Engineer: The target is a bacterial DUF7768 domain-containing protein: MQRVKVYVATPYAALHCSDEIRAHLAKQIAIKECEKISLANLDPISPVLWLEGKFDEATQREEALQAGLALLKECDYFYESTHPAAAHSKGMRHEREFAMANDIPQIKINADGGVDVCLWM

The starting binder is a nanobody: ELQLVESGGGLVQAGGSLTVSCAASGRTISDYILGWSRQAPGKERELVAGILKGDLTQYADTVKGRFTISRDNAKNTLYLQMNSLKPEDTAMYYCAAKRYRSGSGTDTYWGQGTQVTVSG

Predicted starting complex, target first:
């Protein structure tokens, strides 16, 4: 069990694709981002991966969001994907706002694989 | 209650090195977000470096590569190693701690500061 948990926020509803393909693409993005976090010796917690198949996206989107925020509350850090769709993700903006309100610091992964913390003081 | 006392400041020539320390008492530092900030005369206080859970760090761009933040939980002490010092690094250096997940930002503890002066 790793000691430092990182919530891995990745786009889902903001992905520009058909509904049939969306879940697969979201899963692949989440896997790739989690690999970056694992390579940094941190424990990635992805709501996309952890909640896979647990909610109907058309009728249970709010429940899925709240389940994700519950996971985020248990994490030590918040990471936002650099995938282009992230800029337009309302879900990721909500996650960022929740992390800020709960004093969960954000991290970024540099091009060389290093980890920077976005510290406020 | 957490108390922070900085030490190790002084006068140093440009290009030199200096280590400042922050001794904590009253509580263990392991539960805190820790950092160093600095304030030059007539300027606003700015974050220099921070260290958080898992020893993740952040540095201001102006000091990255020259300064190293570290902590020793057994000694309850925070350090800032400053190398390749420049005159613009001259400032009062403050140790700071914020309780991890304490809620919105009113629980920052500050030391009284230690003066670092870099002469050209």
């Amino acid at each position: 069990m790793q000691r430092v948990k990182v919530y891995v926020a990745t786009p889902y509803a903001a992905l520009h694709c058909s509904d049939e393909i969306r879940a697969h693409l979201a899963k692949q993005i989440a896997i790739k981002e989690c690999e970056k976090i694992s390579l940094a010796n941190l424990d990635p917690i992805s709501p996309v991966l952890w909640l896979e198949g647990k909610f109907d996206e058309a009728t249970q989107r709010e429940e899925a969001l709240q389940a994700g925020l519950a996971l985020l509350k248990e994490c030590d850090y918040f990471y936002e994907s650099t995938h282009p769709a992230a800029a337009h993700s309302k879900g990721m903006r909500h996650e960022r706002e929740f992390a800020m309100a709960n004093d969960i610091p954000q991290i970024k992964i540099n091009a060389d694989g290093g980890v920077d913390v976005c510290l406020w003081m | 209650e957490l108390q922070l006392v900085e030490s190790g400041g002084g006068l140093v020539q440009a290009g030199g090195s200096l280590t400042v320390s922050c001794a904590a008492s009253g509580r263990t530092i392991s539960d805190y977000i820790l950092g160093w900030s600095r304030q030059a005369p007539g300027k606003e206080r700015e974050l220099v470096a921070g260290i958080l859970k898992g020893d993740l760090t952040q540095y201001a761009d102006t000091v990255k590569g020259r300064f190293t933040i570290s902590r020793d939980n057994a000694k309850n002490t925070l350090y800032l190693q400053m190398n390749s010092l420049k005159p613009e690094d001259t400032a009062m250096y403050y140790c700071a701690a914020k309780r991890y997940r304490s809620g919105s930002g009113t629980d920052t503890y500050w030391g009284q500061g230690t003066q670092v002066t870099v002469s050209g």

Where do they meet?

Analyst: The binder's CDR2 lies against target strand residues Tyr77, Val115 and Val117, while CDR3 reaches Lys73, Cys75, Asp76 and the loop from Asp103 to Pro105. Numbering is sequential along each chain, not an antibody scheme. The structures, and every verdict on binding, are computed rather than measured.

Engineer: The first candidate has valine in place of Leu56, which rests against target Tyr77, Val115 and Val117. What happens?

Analyst: Predicted affinity falls sharply, and no reliable pose emerges. Valine is probably too short to fill that hydrophobic patch.

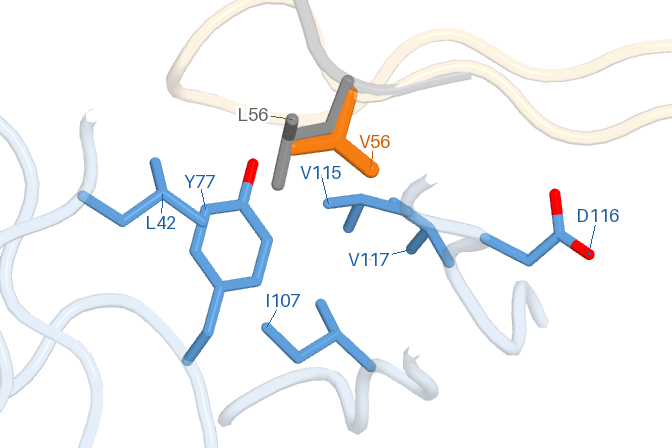
Valine (orange) in place of Leu56 (gray), overlaid on the earlier pose, with target Tyr77, Val115 and Val117 (blue). Only one of the repeated predictions is pictured each time, with dashes for its possible hydrogen bonds; only those that persist from model to model count as bonds in the text.

Engineer: And methionine in place of Lys98, a CDR3 residue that only grazes target Asp103, Trp120 and Met121?

Analyst: Computed binding goes far down, with no dependable pose. Those faint contacts explain little, though lysine's positive charge may complement Asp103.

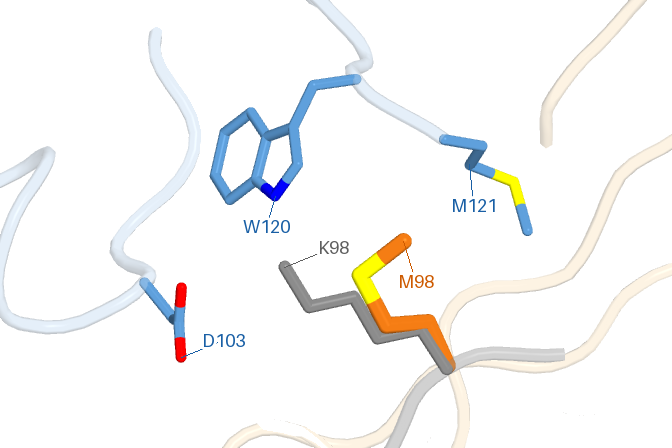
Methionine in place of Lys98, overlaid on the earlier pose near target Asp103, Trp120 and Met121.

Engineer: Binder Arg101 hydrogen-bonds to the target backbone at Lys73 and Cys75 and leans on Ile104. What about isoleucine in its place?

Analyst: It comes out far behind in the prediction and cannot be placed confidently. Isoleucine's side chain donates no hydrogen bonds, so an anchor is probably lost.

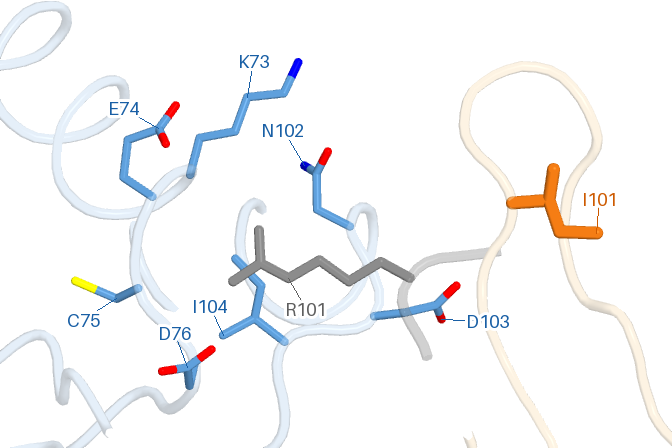
Isoleucine in place of Arg101, overlaid on the earlier pose near target Lys73, Cys75 and Ile104.

Engineer: What about phenylalanine in place of Asp107, a CDR3 residue without a steady target contact?

Analyst: Predicted affinity rises, and the mutation is carried forward. The ring meets target Met121, plausibly burying nonpolar surface. A backbone hydrogen bond to target Asp103 also passes from binder Gly103 to Ser102.

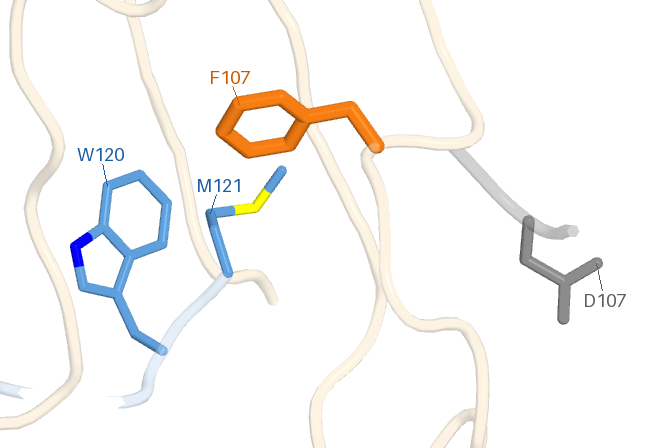
Phenylalanine in place of Asp107 near target Trp120 and Met121, with the old binder overlaid on the new pose.

Engineer: Then valine in place of Ser102, which now holds that bond?

Analyst: That is expected to hurt relative to the best design so far. Valine only brushes target Asp103 and the bond disappears, perhaps because branching alters the loop's shape.

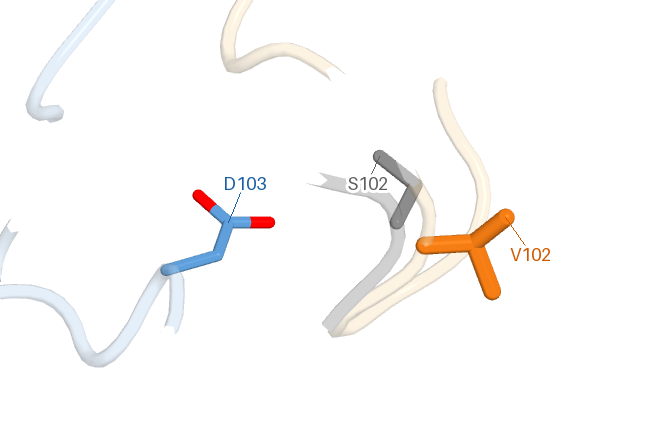
Valine in place of Ser102, beside target Asp103.

Engineer: In CDR2, how does aspartate fare in place of Leu52, which nestles against target Tyr77, Pro105 and Val117?

Analyst: The modelled interaction gets weaker. Aspartate touches and hydrogen-bonds to Tyr77 but loses the other two. The pose shifts, and binder Arg101 gains a salt bridge to target Asp76 while Lys98 loses one to Asp103. New polar contacts apparently cannot repay the lost hydrophobic packing.

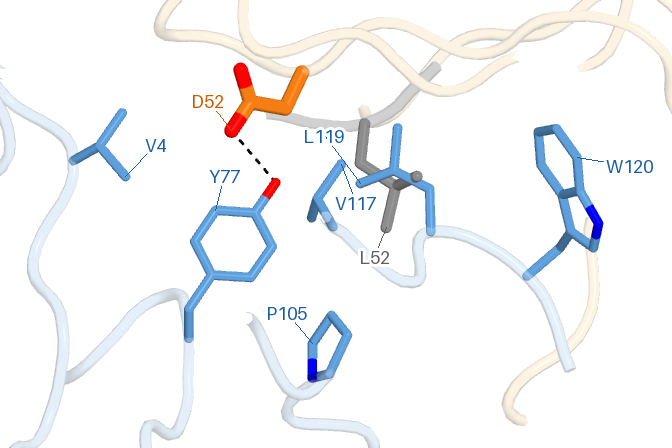
Aspartate in place of Leu52, among target Tyr77, Pro105 and Val117.

Engineer: And proline in place of Ser104, which skims target Asp103?

Analyst: Computed binding goes up, so proline joins Phe107. It has no steady target contact, leaving the gain unexplained by contacts; it may stiffen CDR3 in a useful shape.

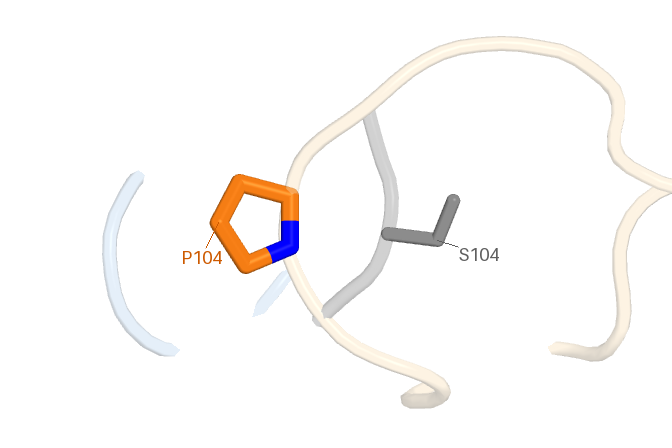
Proline in place of Ser104, with no target residue near enough to draw.

Engineer: Next door, what about leucine in place of Gly105, which lightly touches target Trp120?

Analyst: Predicted affinity falls steeply, although leucine contacts target Asp103, Pro105 and Trp120. The loop may need a backbone shape that glycine adopts more easily.

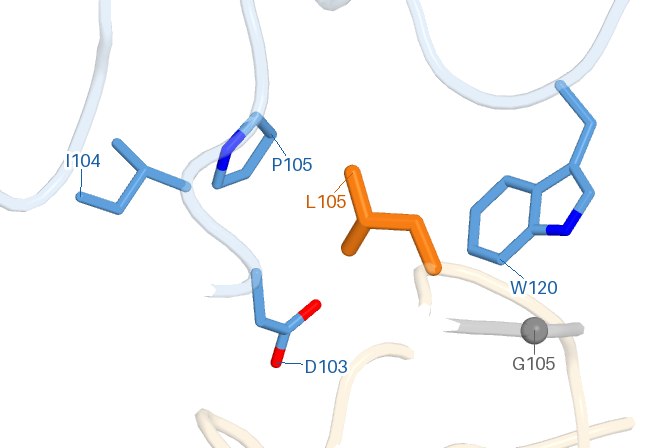
Leucine in place of Gly105, near target Asp103, Pro105 and Trp120.

Engineer: Binder Lys53 lies against target Asp76, forms a salt bridge with it, and has a backbone hydrogen bond to Tyr77. What does phenylalanine do in its place?

Analyst: The modelled interaction gets much weaker. The ring touches target Gln2, Val4 and Asp76, and the backbone bond survives, so the missing salt bridge is the likely cost.

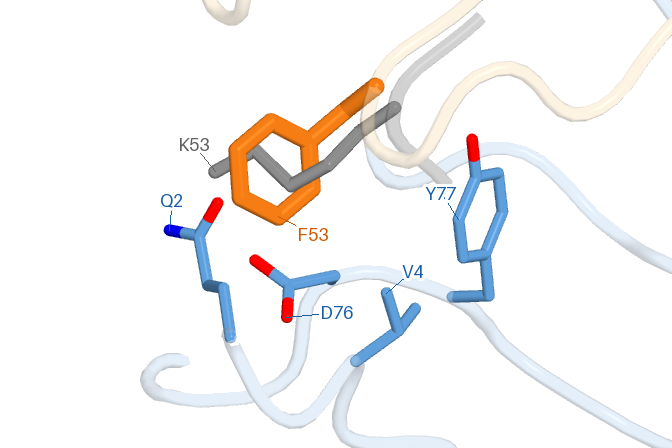
Phenylalanine in place of Lys53, with target Gln2, Val4, Asp76 and Tyr77.

Engineer: How about methionine in place of Gln58, which contacts target Val117, Cys118 and Leu119 and hydrogen-bonds to the Leu119 backbone?

Analyst: This candidate comes out ahead in the prediction and becomes the best design so far. Methionine lies against Val117 and Leu119, which probably suit its nonpolar chain. Elsewhere, binder Pro104 settles against target Trp120, Gly105 pairs backbones with Trp120, and Phe107 reaches Leu119. These gains may contribute, although binder Lys64 loses its salt bridge to target Asp116.

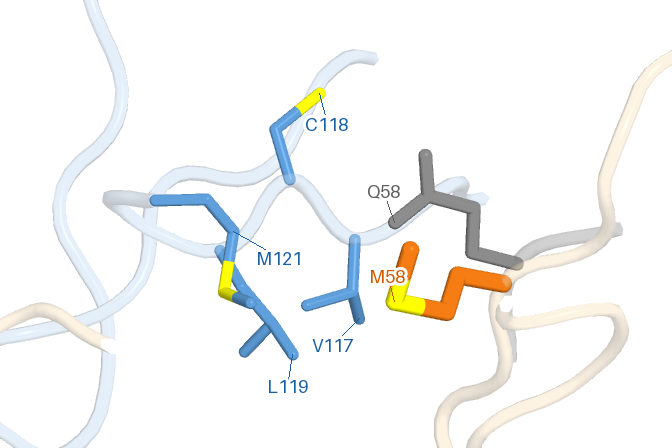
Methionine in place of Gln58, beside target Val117, Cys118 and Leu119.

Engineer: And tryptophan in place of Lys53, still paired with target Asp76 and bonded to Tyr77?

Analyst: It is expected to hurt badly. The backbone bond stays but the charge pair goes, as with phenylalanine, again suggesting that charge matters. The newly gained CDR3 contacts vanish too, while binder Lys64 recovers its salt bridge.

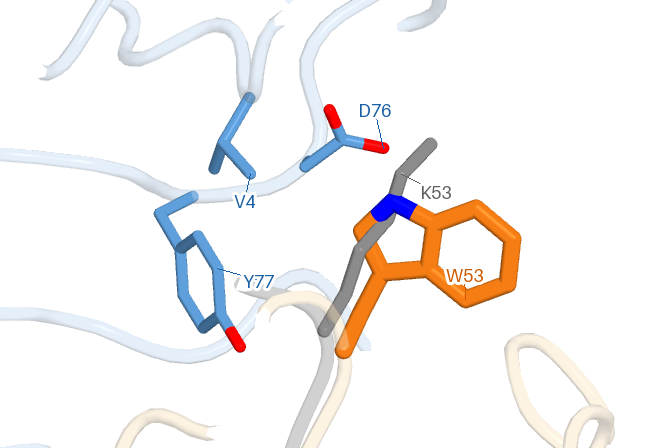
Tryptophan in place of Lys53, with target Val4, Asp76 and Tyr77.

Engineer: What about arginine in place of Gly54, which scarcely reaches target Val4?

Analyst: Computed binding goes down a long way. Arginine presses against Val4, but binder Leu56, Gly103 and Pro104 lose their current contacts with target Leu42, Asp103 and Trp120, respectively. The added bulk may unsettle the fit.

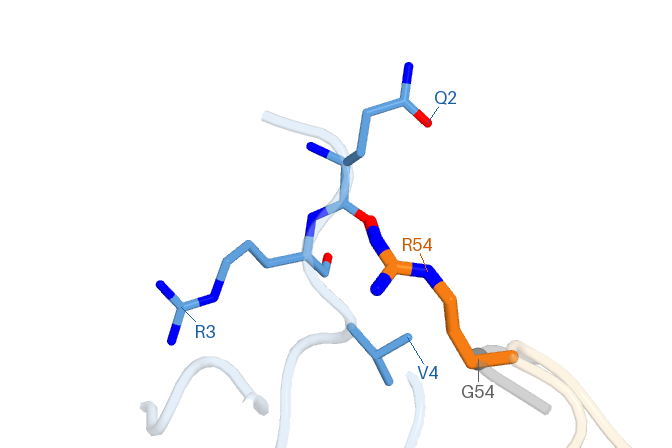
Arginine in place of Gly54, near target Gln2, Arg3 and Val4.

Engineer: And leucine in place of Gly103, whose backbone again hydrogen-bonds to target Asp103 in the best design so far?

Analyst: Predicted affinity is about unchanged, so glycine stays. Leucine makes no lasting target contact, suggesting that this bond is dispensable.

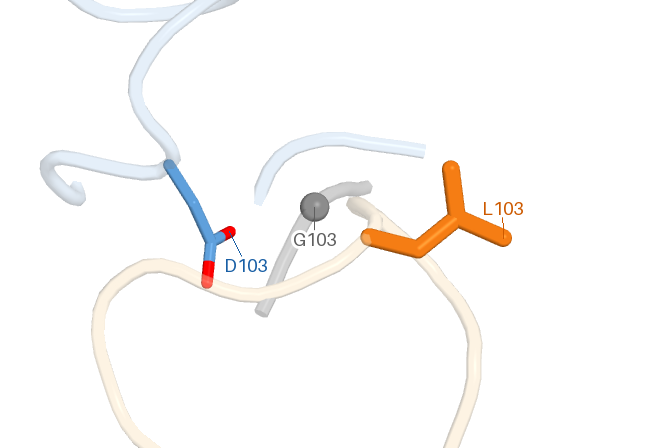
Leucine in place of Gly103, beside target Asp103.

Engineer: How does lysine fare in place of Gly54, with its glancing contact on target Val4?

Analyst: It comes out far behind in the prediction. Lysine touches target Val4 and Asn41, while binder Leu56 again loses Leu42. Both replacements are long and positive, so size, charge or lost backbone freedom could be responsible.

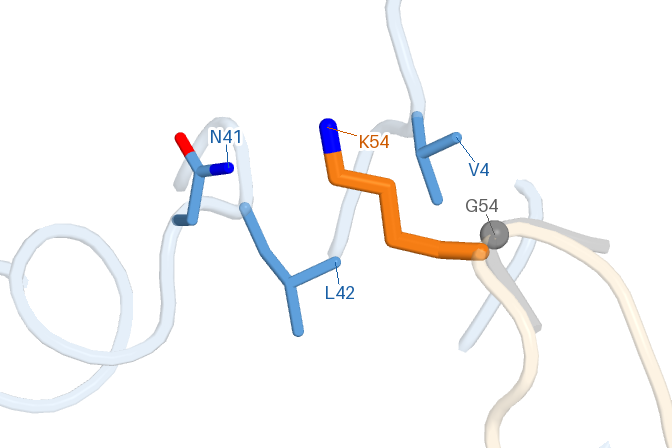
Lysine in place of Gly54, near target Val4, Asn41 and Leu42.

Engineer: What about histidine in place of Arg101, which still holds the target backbone at Lys73 and Cys75 and touches Ile104?

Analyst: The modelled interaction gets weaker. Histidine bonds to the target's Asn102 backbone instead, and binder Gly105 loses its bond to Trp120. Like isoleucine, it probably lacks arginine's reach.

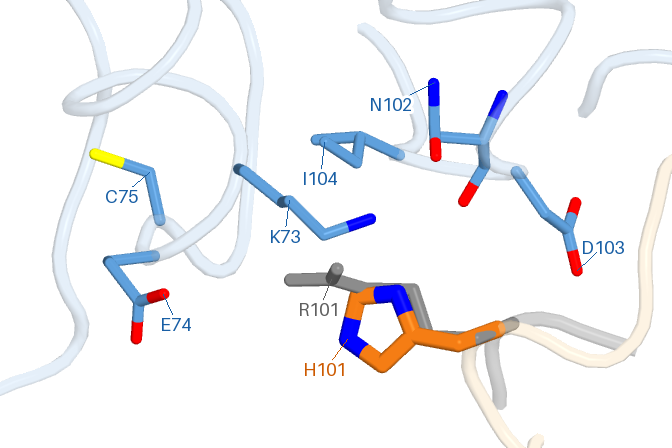
Histidine in place of Arg101, with target Lys73, Cys75, Asn102 and Ile104.

Engineer: And methionine in place of Leu56, now seated among target Leu42, Tyr77, Val115 and Val117?

Analyst: Predicted affinity falls. Methionine keeps those partners, but binder Thr57 loses its backbone pairing with Val117. Together with valine's result, this suggests that the patch selects for shape as well as hydrophobicity.

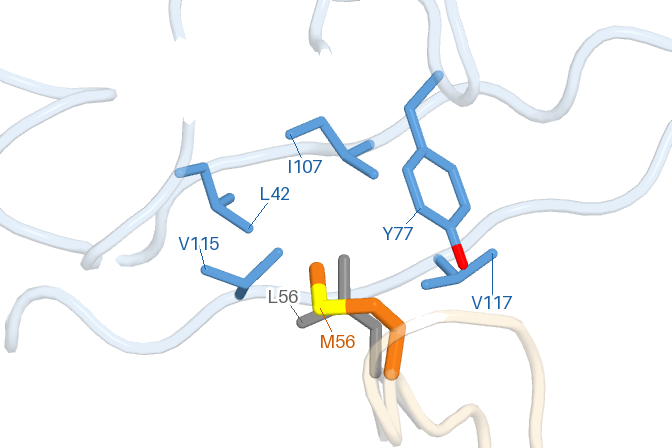
Methionine in place of Leu56, among target Leu42, Tyr77, Val115 and Val117.

Engineer: Which candidate is best overall?

Analyst: The one with methionine in place of Gln58, proline in place of Ser104 and phenylalanine in place of Asp107. It comes out far ahead of the start in the prediction, with a confidently modelled interface. Its sequence is: ELQLVESGGGLVQAGGSLTVSCAASGRTISDYILGWSRQAPGKERELVAGILKGDLTMYADTVKGRFTISRDNAKNTLYLQMNSLKPEDTAMYYCAAKRYRSGPGTFTYWGQGTQVTVSG

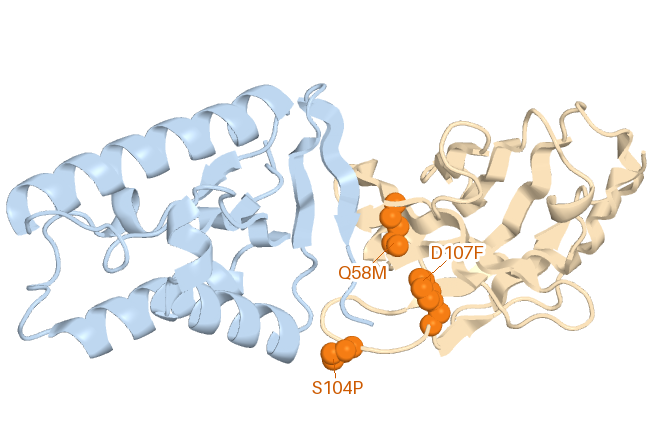
The final complex, target pale blue and binder pale orange, with mutated side chains as orange spheres.

Engineer: So what does this target want from a binder?

Analyst: The predictions favor nonpolar side chains over target Tyr77, Val115, Val117 and Leu119: leucines at binder positions 52 and 56, methionine at 58 and phenylalanine at 107, with Thr57 pairing backbones with Val117. Around that core, they favor positive residues: binder Lys53 for target Asp76, Lys98 for Asp103, and Arg101 for the backbone at Lys73 and Cys75. Beside target Trp120, they favor binder Pro104 and Gly105.

On the binder, they argue against removing those charges, putting aspartate at 52, reshaping Leu56, using valine at 102, or adding long side chains at 54 or 105, even where these make extra contacts. Position 103, by contrast, appears to tolerate leucine.